Student: The binder, an antibody Fv, covers a surface of helices, loops and a short stretch of strand on a putative sterol carrier protein from Pseudogracilibacillus.

Target: MDIDRMPLNEIWQEIDRKANEQPILLKDMNATYSFTITGNDEGTYGLTFSDGIATVIDGGINDADCSLTMSVDNFRKLLQGNLNSATAFMTGRLKVKGNIGLALKLENLLKKYSL

Starting binder: VH: EVQLQESGPSLVKPSQTLSLTCSVTGDSITEGAWSWIRKFPGNKLEYMGYILFETFIGYHPSLKSRISITRDTSKNQHYLQLSSVTTEDTATYYCANDADKYWGEGTLVTVSA VL: DIVLTQSPATLSVTPGDSVSLSCRASQSIDDDLHWYQQKSHESPRLLIKYADELLSGIPSRFSGSGSGTDFTLSINSVETEDFGMYFCQQAKEITMTFGGGTKLEIK

Backbone model:
């Protein structure tokens, strides 16, 4: 999958398709995320984990447990395992509202998915 | 508006534990990132480690066996402990808020027999 | 660890000169390179984040450039207040590291 060339909406369609391929990886995930993606290809998306199921929500989630704001380029890096959430938060490339620990949990989950 | 102040002993003997306090005013330490950096003689800087929100802590690998960063949110303070110190740990120690680029004034700690 | 090599170690200039300070990374850090200034008897101060993003309140005579492994801090027309130490720092990995510093001093 060549994320660097995919439009943001297609990336989210792929996330929606792939996230549930390995439900055992999701068993400890119980949280809501809202993503505000900025830059040349922008949008707002939600990602919900509940009962071993991941659900993508176009337009985001009000009052999510963790609200993330980042550029589309940094979003691609996050999905590729090339963005360290802690240092990105410390240097301002990742803005987090709500439970920041959930951003680290998501990063660790993404590292478990294969290419 | 955000102010950070380091405090603790200026002299520590080898093999003892170095303990420093960072007192923060103007913001809550339950939000953001709070870190410790030290500057050695000769102007070399080392990023020692940091604490985020819930107790997540990232440490420099060379310090992992000796370092502990903790917090007391009721006092709005975070703490550095460095065990088994040697003269090579002599440095000026800073606490910092990396997201907002605020640094304390620094405190010199000398490790000497 | 990612090693940052700064050069020169010392740069002696007259106020009004324009200068460039180099920082080289041992592996690609994309644009995750940040510049700090430390004047005598002061704490470090962040000048530039992400190679070229000048912080609010920092004079426009400061600028940064580069990506990957080679980075430059430029000062156009050095003023007397600019003398001191300059450090680069990478935040690409969780183990953040600093360069060895460049001392900018009056000739």
């Amino acid at each position: 999958m060549d994320i660097d060339r995919m439009p943001l909406n297609e990336i989210w369609q792929e996330i929606d398709r792939k996230a549930n391929e390995q439900p055992i990886l999701l068993k400890d995930m119980n949280a809501t995320y809202s993503f505000t993606i900025t830059g040349n290809d922008e949008g707002t998306y939600g990602l919900t984990f509940s009962d071993g199921i991941a659900t993508v929500i176009d337009g985001g989630i009000n009052d999510a447990d963790c609200s993330l704001t980042m550029s589309v380029d940094n979003f691609r890096k996050l999905l590729q395992g090339n963005l360290n959430s802690a240092t990105a938060f410390m240097t301002g490339r990742l803005k987090v509202k709500g439970n920041i620990g959930l951003a680290l949990k998501l990063e660790n989950l993404l590292k478990k998915y294969s290419l | 508006e955000v102010q950070l102040q380091e405090s603790g002993p200026s002299l520590v003997k080898p093999s003892q534990t170095l303990s420093l306090t960072c007192s923060v005013t103007g913001d809550s330490i339950t939000e953001g990132a709070w870190s410790w950096i030290r500057k050695f003689p000769g102007n070399k800087l080392e990023y020692m480690g940091y604490i985020l929100f819930e107790t997540f802590i990232g440490y420099h690998p060379s310090l992992k066996s000796r370092i502990s960063i903790t917090r007391d949110t009721s006092k709005n303070q975070h703490y550095l402990q460095l065990s088994s110190v040697t003269t090579e740990d002599t440095a000026t120690y800073y606490c910092a808020n990396d997201a907002d680029k605020y640094w304390g004034e620094g405190t010199l700690v000398t490790v000497s027999a | 660890d990612i090693v940052l090599t700064q050069s020169p170690a010392t740069l002696s200039v007259t106020p009004g000169d324009s200068v460039s300070l180099s920082c080289r990374a041992s592996q690609s850090i994309d644009d995750d390179l940040h510049w700090y200034q430390q004047k005598s008897h002061e704490s470090p101060r962040l000048l530039i984040k992400y190679a070229d993003e000048l912080l609010s309140g920092i004079p426009s005579r400061f600028s940064g450039s580069g990506s990957g492994t080679d980075f430059t801090l430029s000062i156009n027309s050095v003023e007397t207040e600019d003398f001191g130490m300059y450090f680069c720092q990478q935040a690409k990995e969780i183990t953040m590291t600093f360069g060895g510093g460049t001392k900018l001093e009056i000739k």

Tutor: All structures and binding effects here are predicted, not measured. Numbering is sequential along each chain. Binder residues are marked heavy or light; the others are the target's.

Student: What do heavy E31Y and heavy E54D do?

Tutor: They are predicted to boost binding and are carried forward. In CDR-H2, heavy E54 only grazed N99, whereas the shorter aspartate hydrogen-bonds to the backbone of I100 and G101. That may explain the gain, since heavy position 31 shows no steady contact in either model.

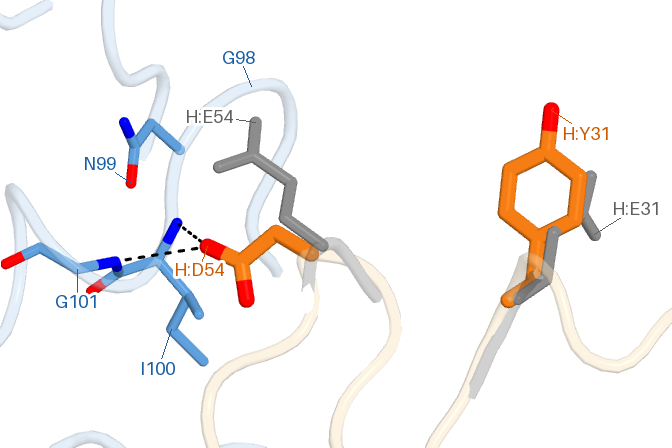
Heavy E54D and heavy E31Y with target N99, I100 and G101; old side chains are gray, new ones orange and target residues blue. Here and below, any dashes link polar atoms that lie close in one sampled model; the text follows the consensus of the predictions, so the two can differ.

Student: And adding heavy L52F with light D30G?

Tutor: Predicted affinity decreases sharply, and the mutant has no reliable pose. Heavy L52 nestles among A86, F89, M90 and I100, where a ring may be too bulky.

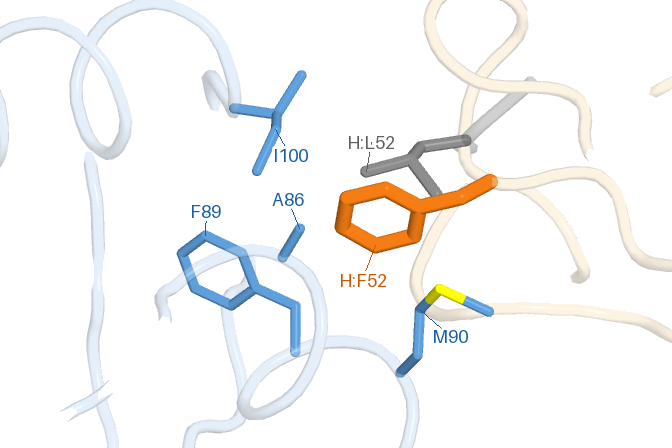
Heavy L52F with target A86, F89, M90 and I100.

Student: What about heavy F56S, heavy D98G and light E93T?

Tutor: This mutant ranks lower than the best design so far. Serine loses the ring's hydrophobic contact with L104, a plausible cause, as the other two positions only skim the target.

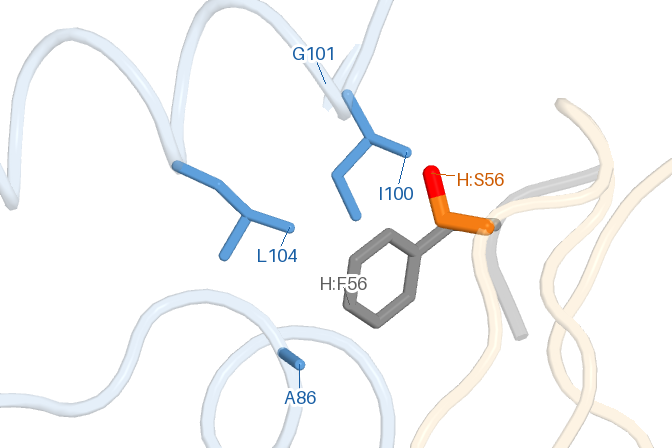
Heavy F56S with target I100, G101 and L104.

Student: Heavy Y50E, heavy D54S and light D30G?

Tutor: Predicted binding is greatly reduced, with no dependable pose. Replacing the ring against M90 with a charge may hurt, as may removing the backbone-binding aspartate.

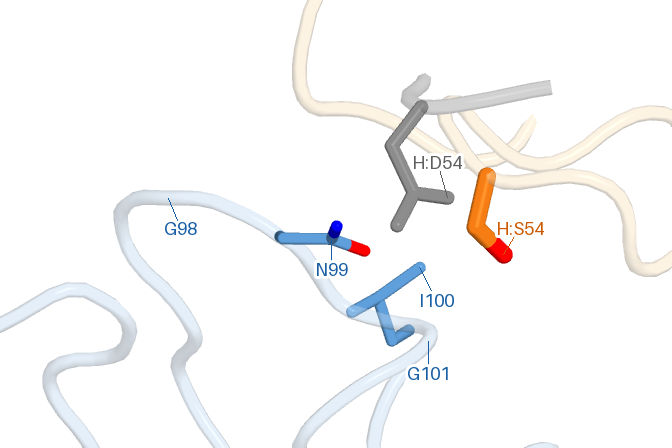
Heavy D54S with target I100 and G101.

Student: How do heavy Y50N and heavy A99N fare?

Tutor: They are predicted to diminish binding. Heavy N50 still meets M90, and heavy N99 in CDR-H3 gains a hydrogen bond to the F89 backbone. However, heavy F53 leaves F89 and V96, and heavy D54 loses its I100 bond, perhaps outweighing the gains.

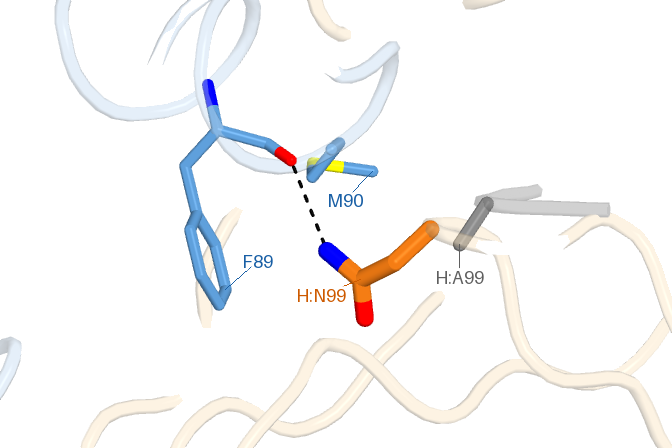
Heavy A99N with target F89 and M90.

Student: Light D30L with light A91S?

Tutor: Predicted affinity increases, making this the best design so far. Leucine in CDR-L1 reaches N82, where aspartate had no steady partner. Serine in CDR-L3 keeps the backbone hydrogen bond to T87 and adds packing. The closer fit apparently offsets two hydrogen bonds lost elsewhere.

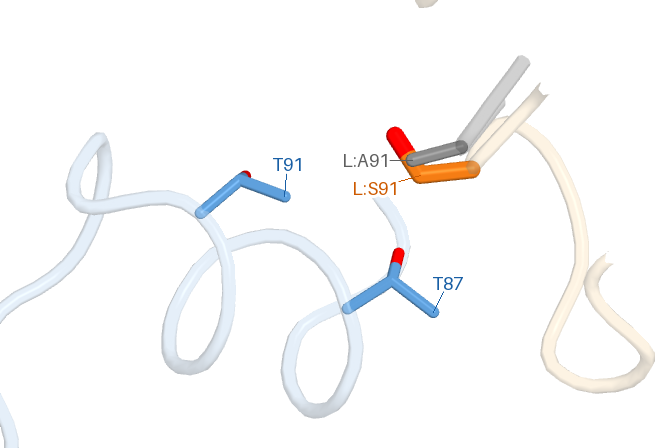
Light A91S with target T87 and T91.

Student: What happens with heavy Y31M, heavy D54S and light K92I?

Tutor: The mutant ranks far lower. In the best design so far, heavy Y31 now lies against F89 and hydrogen-bonds to the V96 backbone. Methionine does neither, and serine lets go of I100, so two likely anchors disappear together.

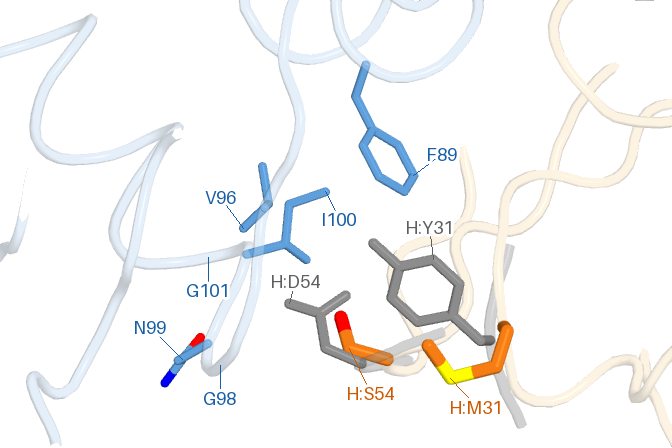
Heavy D54S and heavy Y31M with target F89, V96 and I100.

Student: Heavy L52H, heavy D54L and light I94V?

Tutor: Predicted binding is much reduced. Without a trustworthy pose, reasons are tentative: histidine brings polarity into a hydrophobic patch, and leucine's side chain cannot hydrogen-bond to the I100 backbone.

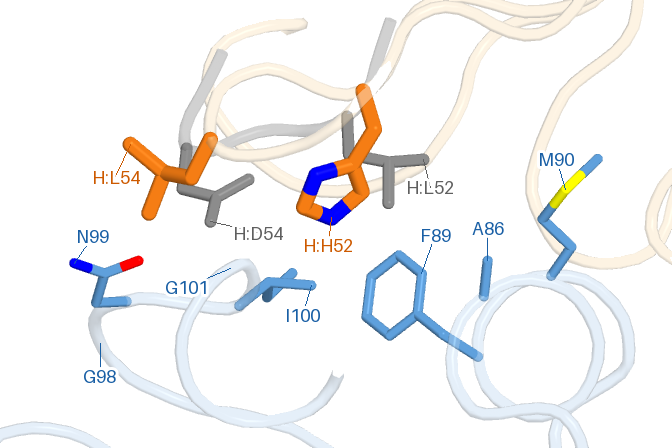
Heavy L52H and heavy D54L with target F89, M90 and I100.

Student: And heavy A33G with heavy F53Y?

Tutor: Predicted affinity decreases. Tyrosine hydrogen-bonds to the V96 backbone, but heavy Y31 loses its own bond there and its F89 contact. Glycine removes the methyl group resting on M90, possibly loosening CDR-H1.

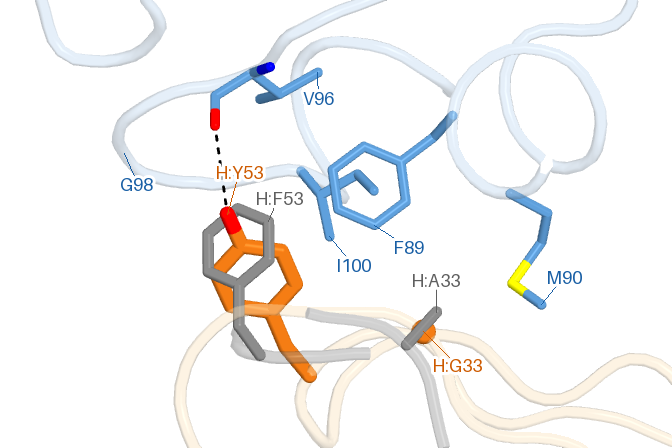
Heavy F53Y and heavy A33G with target F89, M90 and V96.

Student: What of heavy Y50H, light D31G and light E53D?

Tutor: They are predicted to diminish binding greatly. Histidine still touches M90, but glycine gives up salt bridges to K77 and R93, and the shorter aspartate no longer reaches R93. Losing that charge pairing probably matters.

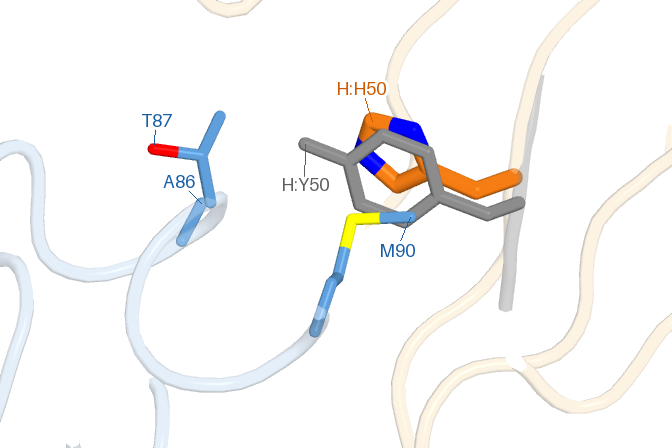
Heavy Y50H with target A86, T87 and M90.

Student: Heavy Y50R, light L30I and light S91A?

Tutor: That combination ranks far lower and cannot be placed confidently. Charged arginine may suit hydrophobic M90 poorly, while the light mutations alter residues that contacted N82 and T87.

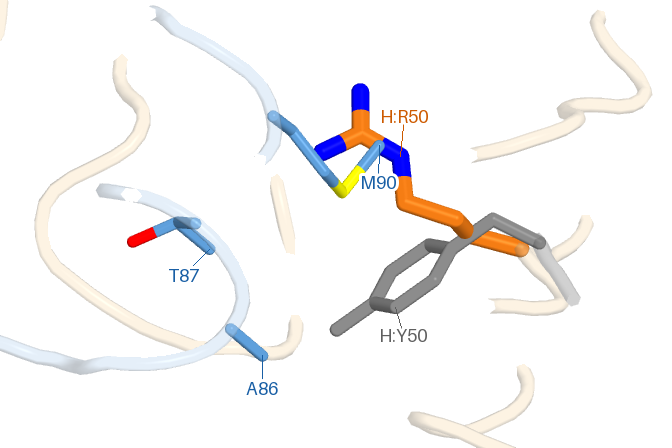
Heavy Y50R, overlaid on the earlier pose, with target A86, T87 and M90.

Student: How about heavy F56L, light S91H and light K92Y?

Tutor: Predicted binding is reduced. Leucine retains L104 and histidine retains T87, so those contacts don't explain it. The cost may be indirect: heavy Y47 parts from M90, and light H34 from T91.

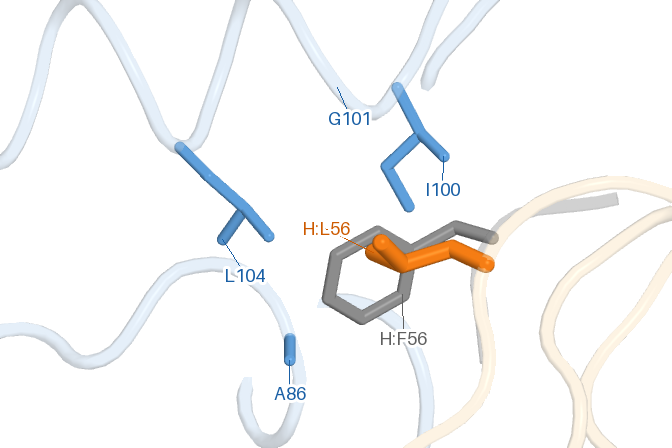
Heavy F56L with target I100 and L104.

Student: Heavy F53Y, heavy D98G and light I94N?

Tutor: Predicted binding is improved, and all three are kept. Tyrosine stays against F89 and I100 and hydrogen-bonds to the backbone of target G98. Asparagine hydrogen-bonds to N84, which isoleucine only brushed. Both heavy mutations appeared in lower-ranking mutants, so their companions seem to matter.

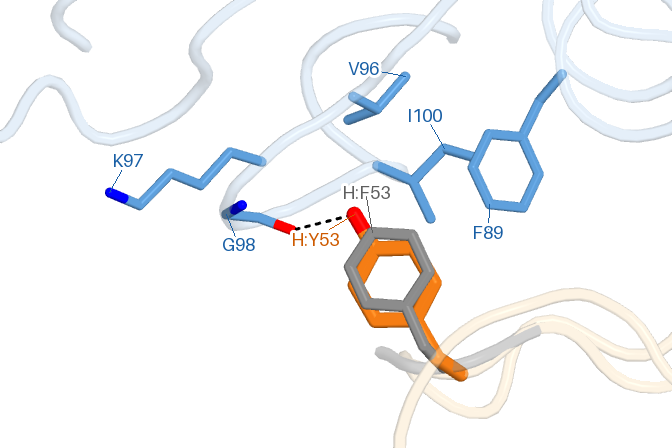
Heavy F53Y with target F89, G98 and I100.

Student: What do heavy L52F and light M96R give?

Tutor: Predicted affinity decreases steeply. The binder shifts, and both positions lose M90, as does heavy Y50. Arginine's hydrogen bond to T87 seems poor compensation for dismantling that hydrophobic enclosure.

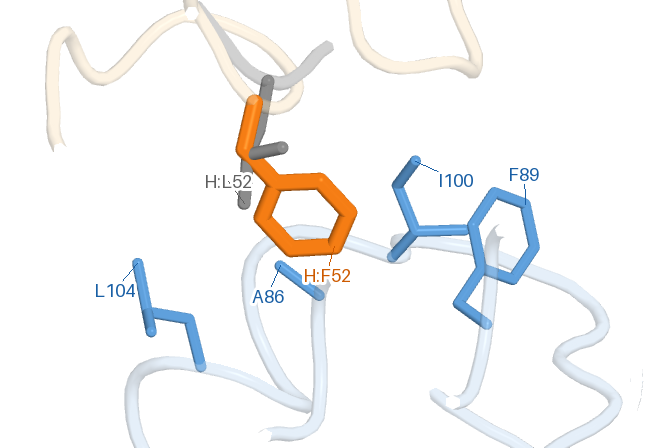
Heavy L52F, with the old binder overlaid on the new pose, beside target A86, F89, I100 and L104.

Student: Heavy D54G plus heavy F56M?

Tutor: This pair ranks much lower. Methionine keeps L104, but glycine abandons I100, and heavy Y31 and heavy Y53 lose their bonds to the target backbone. The aspartate may help steady that whole region.

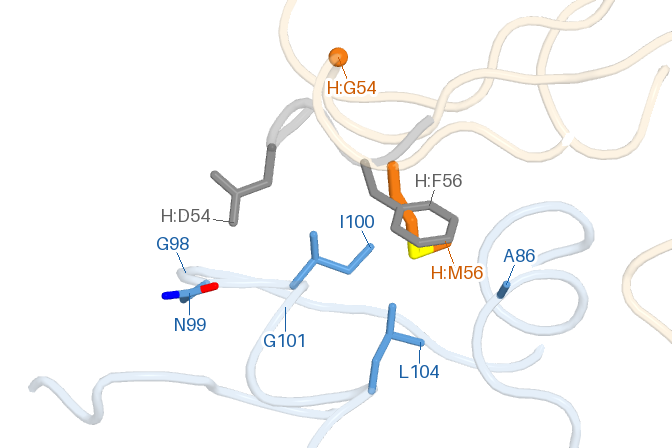
Heavy F56M and heavy D54G with target A86, I100 and L104.

Student: And light L30F with light Y50M?

Tutor: They are predicted to diminish binding. Phenylalanine preserves the N82 contact, so the likelier cause is in CDR-L2, where methionine keeps R93 but loses tyrosine's hydrogen bond and packing with T91.

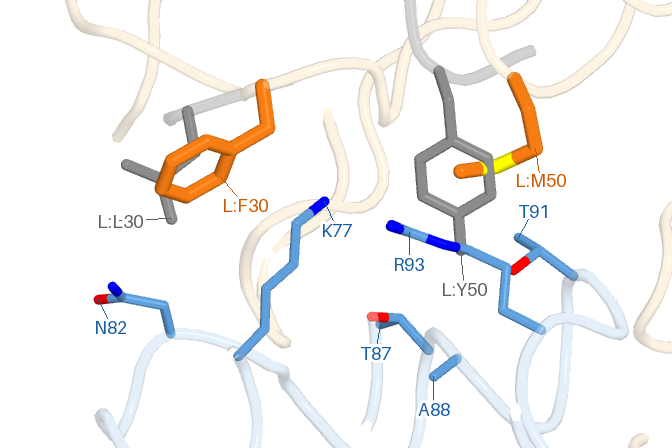
Light Y50M and light L30F with target N82, T91 and R93.

Student: Heavy Y31N with heavy G98A?

Tutor: Predicted binding is reduced. Asparagine holds neither F89 nor V96, probably being too short, and heavy Y53 loses its bond to target G98. Alanine, like glycine, hardly reaches M90.

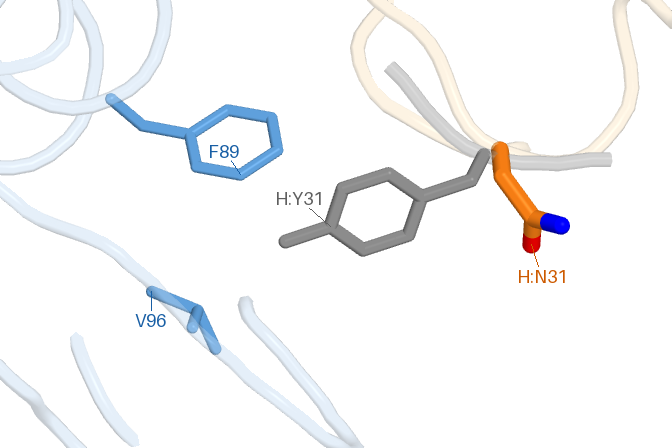
Heavy Y31N with target F89 and V96.

Student: Which design is best overall?

Tutor: The one with heavy E31Y, F53Y, E54D and D98G, plus light D30L, A91S and I94N. It ranks far higher than the start, and its interface is confidently predicted.

Final binder: VH: EVQLQESGPSLVKPSQTLSLTCSVTGDSITYGAWSWIRKFPGNKLEYMGYILYDTFIGYHPSLKSRISITRDTSKNQHYLQLSSVTTEDTATYYCANGADKYWGEGTLVTVSA VL: DIVLTQSPATLSVTPGDSVSLSCRASQSILDDLHWYQQKSHESPRLLIKYADELLSGIPSRFSGSGSGTDFTLSINSVETEDFGMYFCQQSKENTMTFGGGTKLEIK

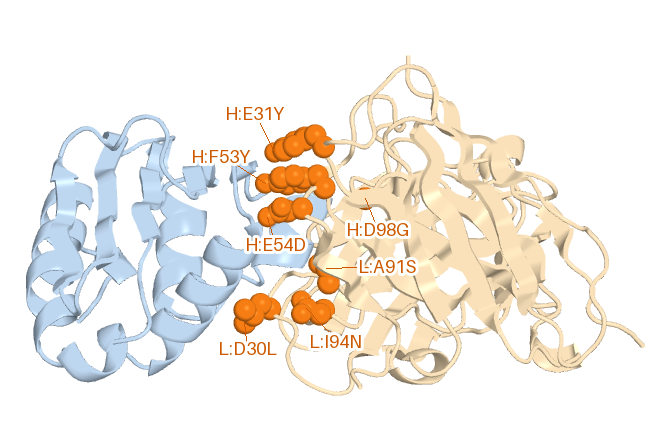
The final complex, with the target pale blue, the binder pale orange and side chains changed from the start as orange spheres.

Student: So what does this target want from a binder?

Tutor: Mutations came in groups, so individual roles are inferred. The predictions favor a hydrophobic cradle for F89 and M90, built from heavy A33, heavy Y47, heavy Y50, heavy L52 and light M96, with aromatic heavy F56 covering L104. Beside it, they favor hydrogen bonds to the target backbone from tyrosines at heavy 31 and 53 and aspartate at heavy 54.

They also favor acidic light D31 and light E53 facing R93, light Y50 on T91, light L30 on N82, and small polar light S91 and light N94 at T87 and N84. They disfavor charge around M90, rings at heavy 52, shortening those acidic side chains, and replacing heavy D54.